# Fitting a Minibinder to a Helical Face of Ubiquinol-Cytochrome C Reductase

How does one helical protein grip another whose surface mixes oily side chains, exposed backbone and scattered charges? This site on ubiquinol-cytochrome C reductase from the Klebsiella/Raoultella group posed that problem for a 94-residue minibinder. All structures and binding effects described here were predicted by computation, not measured in a laboratory.

Target sequence: MSLYNDLVRHEFGKGATVDELEGIQNRMDEAVSDLLLGISAIGSLMFWATDNDNYTEETAKGDMRKIGAMLGTIGEVVLALNDTVANAGVCRSDCVKESKMRAGK

Starting binder: SKIRKKIKELFDLLMKIAGDPKEAIEIVAELYEKHKEELKGEEDVIEAIESLIELGELVKDPEIQEGILLAIINFLLVPPEVLEKIIETVRKIA

Each round tested one or more swaps against the parent sequence, the best design up to that point. Residues belong to the binder unless identified as the target's.

## Round 1: N74K

N74, on helix 4, rested against target M46. Lysine here was disfavored by the calculation, and the binder could not be placed reliably. A long, charged side chain probably suited this nonpolar neighborhood poorly.

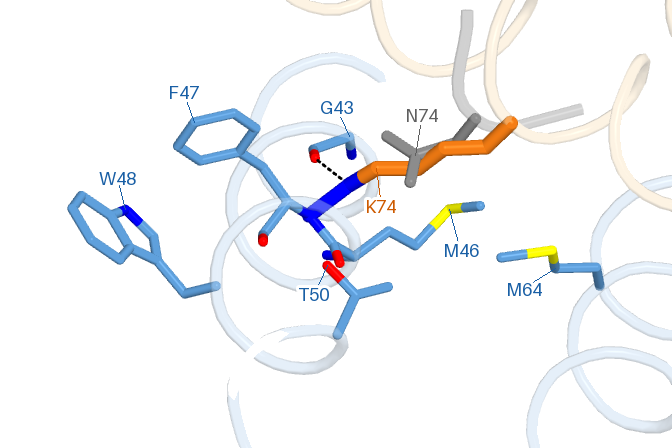
N74K near target M46, F47 and M64, with the old side chain gray, the new one orange and target residues blue. Each close-up shows one of several predicted models, with close polar atoms joined by dashes; the description keeps to bonds found in a majority of the models.

## Round 2: K8W + L55S

K8, on helix 1, touched target F47, while L55, on helix 3, met target L36 and V78. The pair was predicted to destabilize the complex. No dependable structure emerged to separate tryptophan's added bulk from the loss of leucine's hydrocarbon.

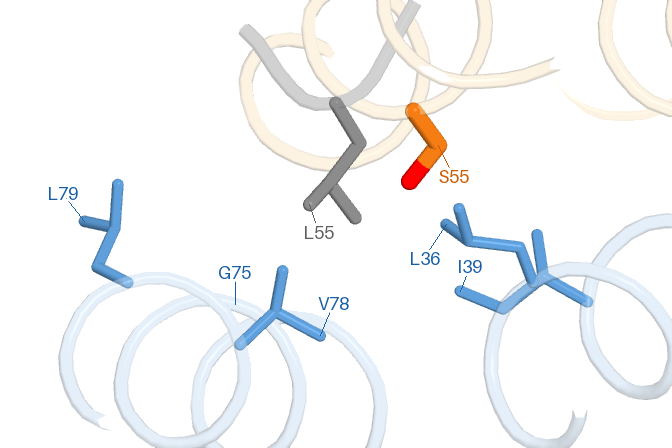
L55S beside target L36, V78 and L79.

## Round 3: S51D

S51, on helix 3, grazed target L71, G72 and G75. Aspartate was predicted to be harmful. The binding geometry became uncertain, perhaps because burying a carboxylate without a positive partner is costly.

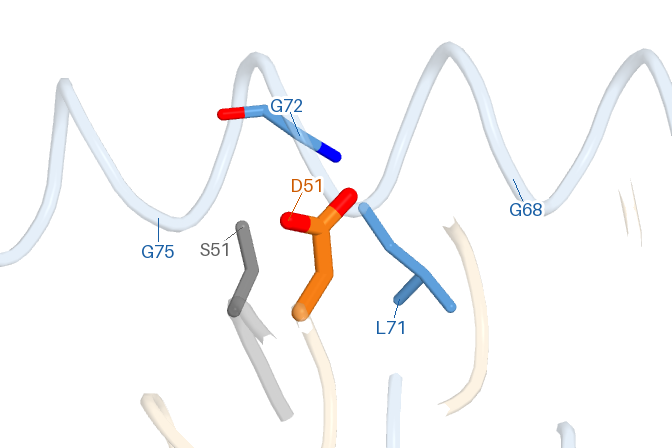
S51D facing target L71, G72 and G75.

## Round 4: L55G

This swap removed the side chain that lay against target L36 and V78. The calculation disfavored it and gave no trustworthy arrangement. Glycine offers little to bury and tends to loosen helices, so position 55 seemed to need nonpolar bulk, consistent with round 2.

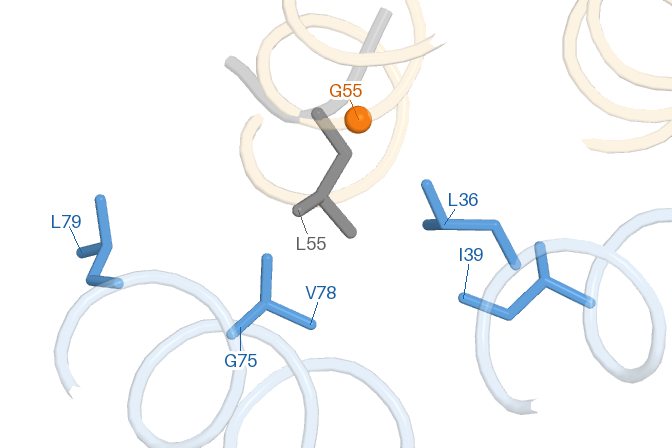
L55G near target L36, G75 and V78.

## Round 5: E47R

E47, on helix 3, lay over target G72, close to the like charge of target E76. Arginine was predicted to stabilize the complex and entered the parent sequence. It formed a salt bridge with target E76 and a hydrogen bond to the backbone of target G72. Relief of charge repulsion was a likely contributor.

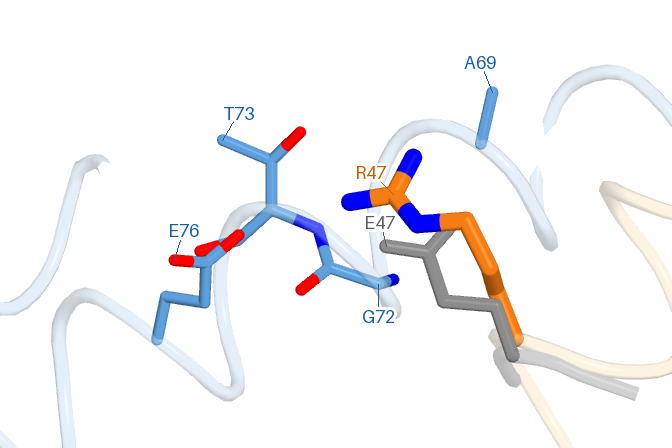
E47R alongside target G72, T73 and E76.

## Round 6: A48S + L58V

On helix 3, A48 sat against target G68, and L58 skimmed target V78 and N82. The combination was strongly disfavored by the calculation, leaving no reliable model. Serine may have crowded a close approach, or β-branched valine may have strained the helix.

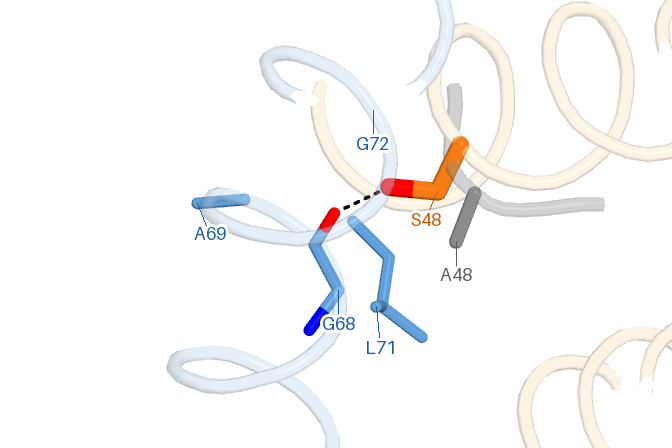
A48S opposite target G68 and A69.

## Round 7: E63L + I68T

E63 and I68, on helix 4, both brushed target S40, and I68 also just reached target I39. The swaps were predicted to be harmful. The faint contact with target I39 disappeared, too small a change to explain the result.

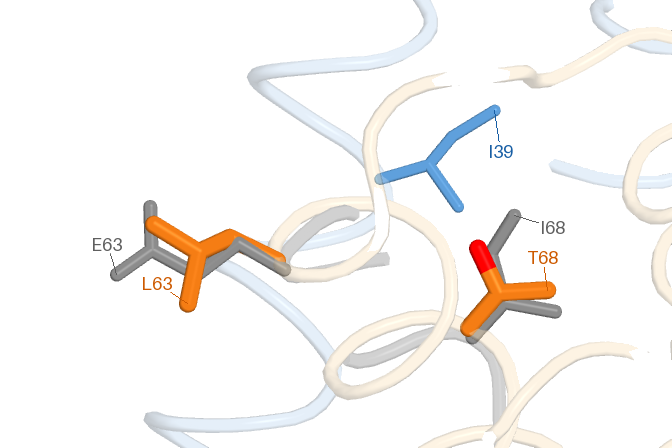
I68T and E63L with target I39.

## Round 8: I7Q

I7, on helix 1, leaned on target F47. The calculation favored glutamine, which was carried forward. Q7 hydrogen-bonded to target T50, while N74 gained contact with target F47 and a hydrogen bond to the backbone of target G43. An amide probably suited this spot because, unlike isoleucine, it could pair with a polar neighbor.

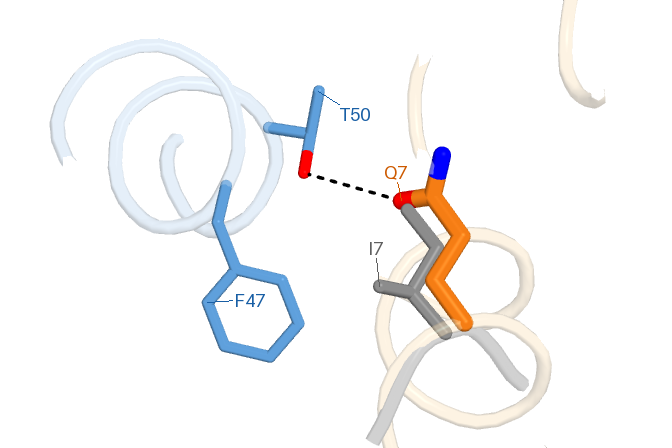
I7Q beside target F47 and T50.

## Round 9: R47A + L55V

R47 bonded to target G72 and E76, and L55 covered target L36, G75 and V78. The pair was predicted to be harmless, but was not adopted. Alanine lost arginine's bonds, whereas valine kept leucine's partners and added target L79. R4 also gained a salt bridge to target D51, and the I64 backbone bonded to target S40. Either these gains compensated, or removing glutamate had mattered more in round 5 than adding arginine.

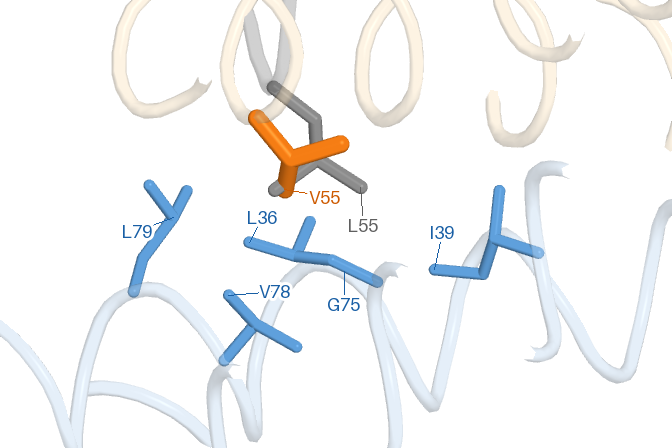
L55V among target L36, V78 and L79.

## Round 10: L70I + F75S

On helix 4, L70 touched target F47, and F75 nestled among target M46, M64, I67, G68 and L71. These swaps were predicted to destabilize the complex severely. I70 shifted to target G43, S75 only grazed target M64, and several contacts elsewhere lapsed. Uncovering the hydrophobic patch was the likeliest cause, although neither swap was tested alone.

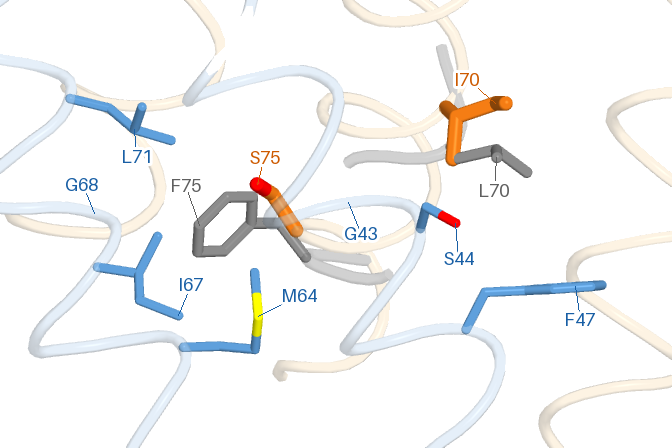
F75S and L70I near target F47, M64, I67 and L71.

## Round 11: L58M + L70I + L77Y

L58, L70 and L77 contacted target N82, F47 and M64, respectively. Replacing all three was predicted to be very harmful. Without a credible structure, the cause remained unclear, though L70I had now appeared in two large setbacks.

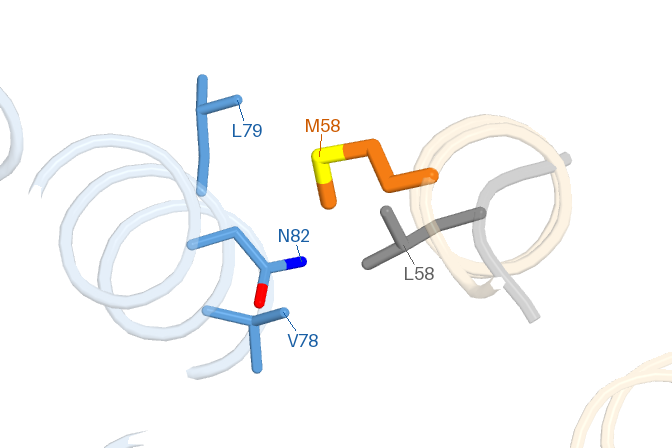
L58M near target V78, L79 and N82.

## Round 12: E54D

E54, on helix 3, lay along target L79. The calculation was indifferent to aspartate, and the parent sequence stood. The shorter side chain hardly reached target L79, suggesting that this contact contributed little.

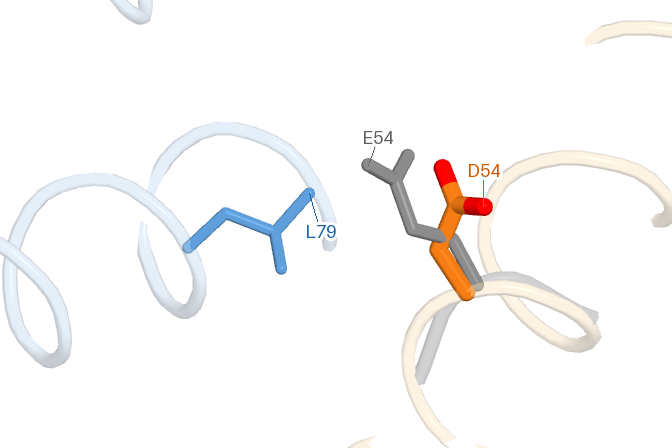
E54D next to target L79.

## Round 13: I68Q + F75L

I68 lightly touched target I39 and S40, while F75 covered the patch around target M46 and M64. The pair was predicted to be helpful, and both swaps were kept. Q68 remained peripheral, and L75 retained only target M46. However, N74 reached target M64, L70 reached target G43, and the I64 backbone bonded to target S40. A smaller hydrophobic residue may have let helix 4 settle differently.

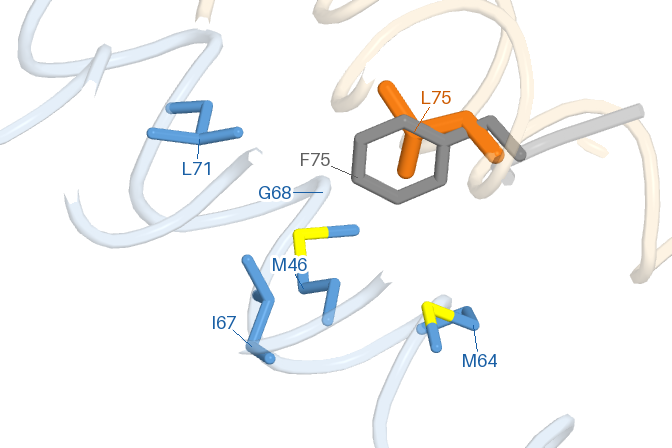
F75L amid target M46, M64 and L71.

## Round 14: R4M + R47H

R4, on helix 1, touched target W48 and T50 and formed a salt bridge with target D51. R47 bonded to target T73 and E76. The calculation strongly disfavored replacing both, and the binder's placement became uncertain. Giving up polar anchors at two separate sites plausibly cost too much.

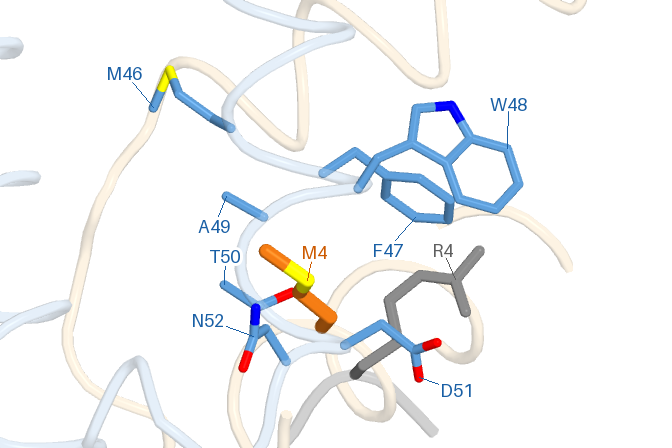
R4M, laid onto the earlier design's pose, near target W48, T50 and D51.

## Round 15: I3Y + V78Q

I3, on helix 1, met target E57, and V78, on helix 4, met target M64 and R65. The swaps were predicted to destabilize the complex greatly. Y3 kept its partner, but Q78 moved to target K61, bonding to its backbone, and the hydrogen bonds from Q7 and I64 vanished. The new bond apparently could not repay these losses.

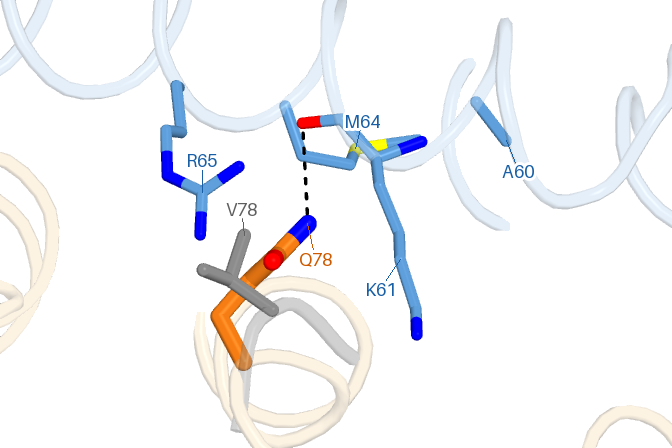
V78Q beside target K61, M64 and R65.

## Round 16: R4Q + D44N + A48G

R4 engaged target W48, T50 and D51, while D44 and A48, on helix 3, touched target A69 and G68, respectively. The trio was favored by the calculation and joined the parent sequence.

Q4 hydrogen-bonded to the backbone of target F47, and N44 added contact with target R65. G48 made a backbone-to-backbone hydrogen bond with target G68, and S51 bonded to the backbone of target L71. Glycine may have let the helices approach more closely, but no single swap could be credited. The salt bridges from positions 4 and 47 were both lost, so neither appeared essential.

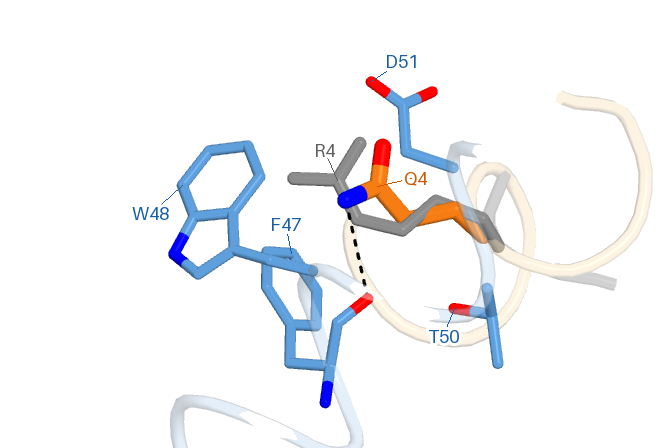
R4Q near target F47, T50 and D51.

## Round 17: R47F

R47 lay across target A69 and G72 and hydrogen-bonded to target T73. Phenylalanine was predicted to be harmful. Its ring contacted target G72, T73 and E76, probably shielding polar groups from water without offering a hydrogen bond in return.

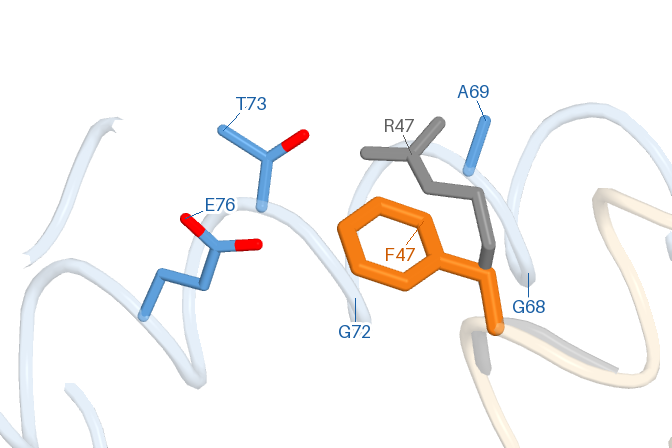
R47F over target G72, T73 and E76.

## Round 18: I3M + L58I

I3 touched target T50 and E57, and L58 touched target N82. Predicted stability was essentially unchanged, so neither swap was kept. M3 additionally reached target Y55 and A60, while I58 held the same partner. The extra contacts seemed to be worth little.

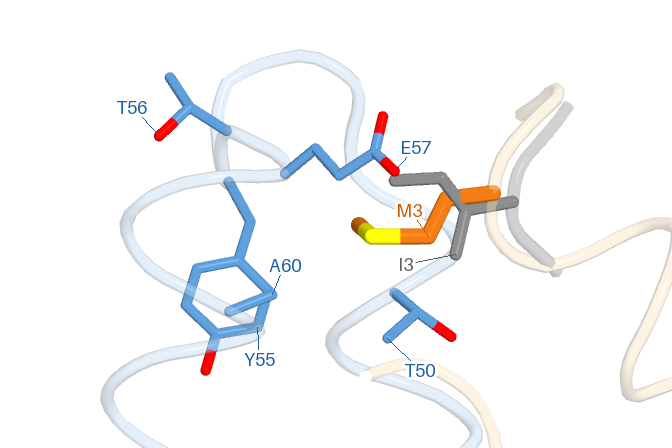
I3M among target T50, Y55, E57 and A60.

## Round 19: F11Y + G67N + L70K

F11, on helix 1, had no consistent partner. On helix 4, G67 skimmed target S40 and G43, and L70 rested on target G43 and F47. The set was predicted to be harmless but was not adopted. Y11 and K70 contacted target F47, and N67 hydrogen-bonded to target S40. These gains may have been offset as S1 released target D51 and Q4 lost packing against target F47.

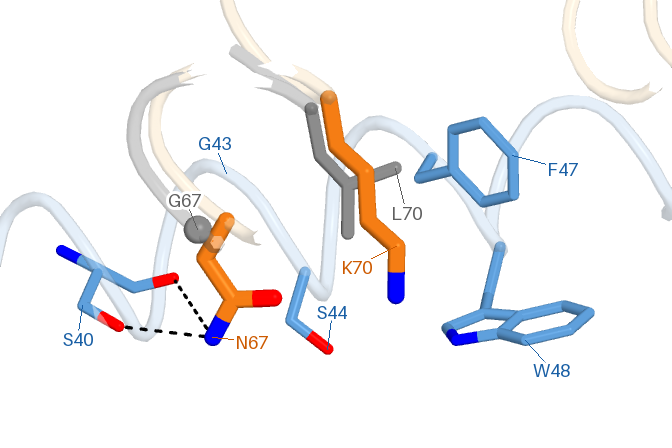
G67N and L70K near target S40, S44 and F47.

## The resulting design

The best design carried R4Q + I7Q + D44N + E47R + A48G + I68Q + F75L, and the calculation strongly favored it over the start, with a confidently modelled interface.

Final binder: SKIQKKQKELFDLLMKIAGDPKEAIEIVAELYEKHKEELKGEENVIRGIESLIELGELVKDPEIQEGQLLAIINLLLVPPEVLEKIIETVRKIA

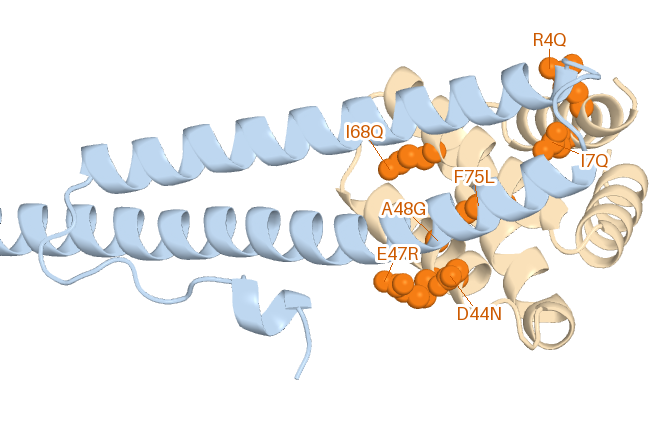
The whole final complex, with the target pale blue, the binder pale orange and side chains that differ from the start as orange spheres.

## What this target wants from a binder

The predictions favored a hydrophobic center. Position 55 suited leucine or valine against target L36 and V78, and position 75 suited leucine against target M46 and M64. Binder L70, N74, L77 and V78 completed that face. Where helix 3 crossed the target's glycines, the preferred design used small residues, G48 and S51, that bonded to backbone.

Around this center, the predictions favored hydrogen-bonding side chains: glutamines at 4 and 7 near target F47 and T50, and arginine at 47 near target T73 and E76.

Single swaps argued against glutamate or phenylalanine at 47, aspartate at 51, glycine at 55 and lysine at 74. Combined swaps warned, less conclusively, against serine at 48, 55 or 75, isoleucine at 70 and glutamine at 78. Overall, the predictions favored matching each side chain's size and polarity to its neighbors over simply adding contacts.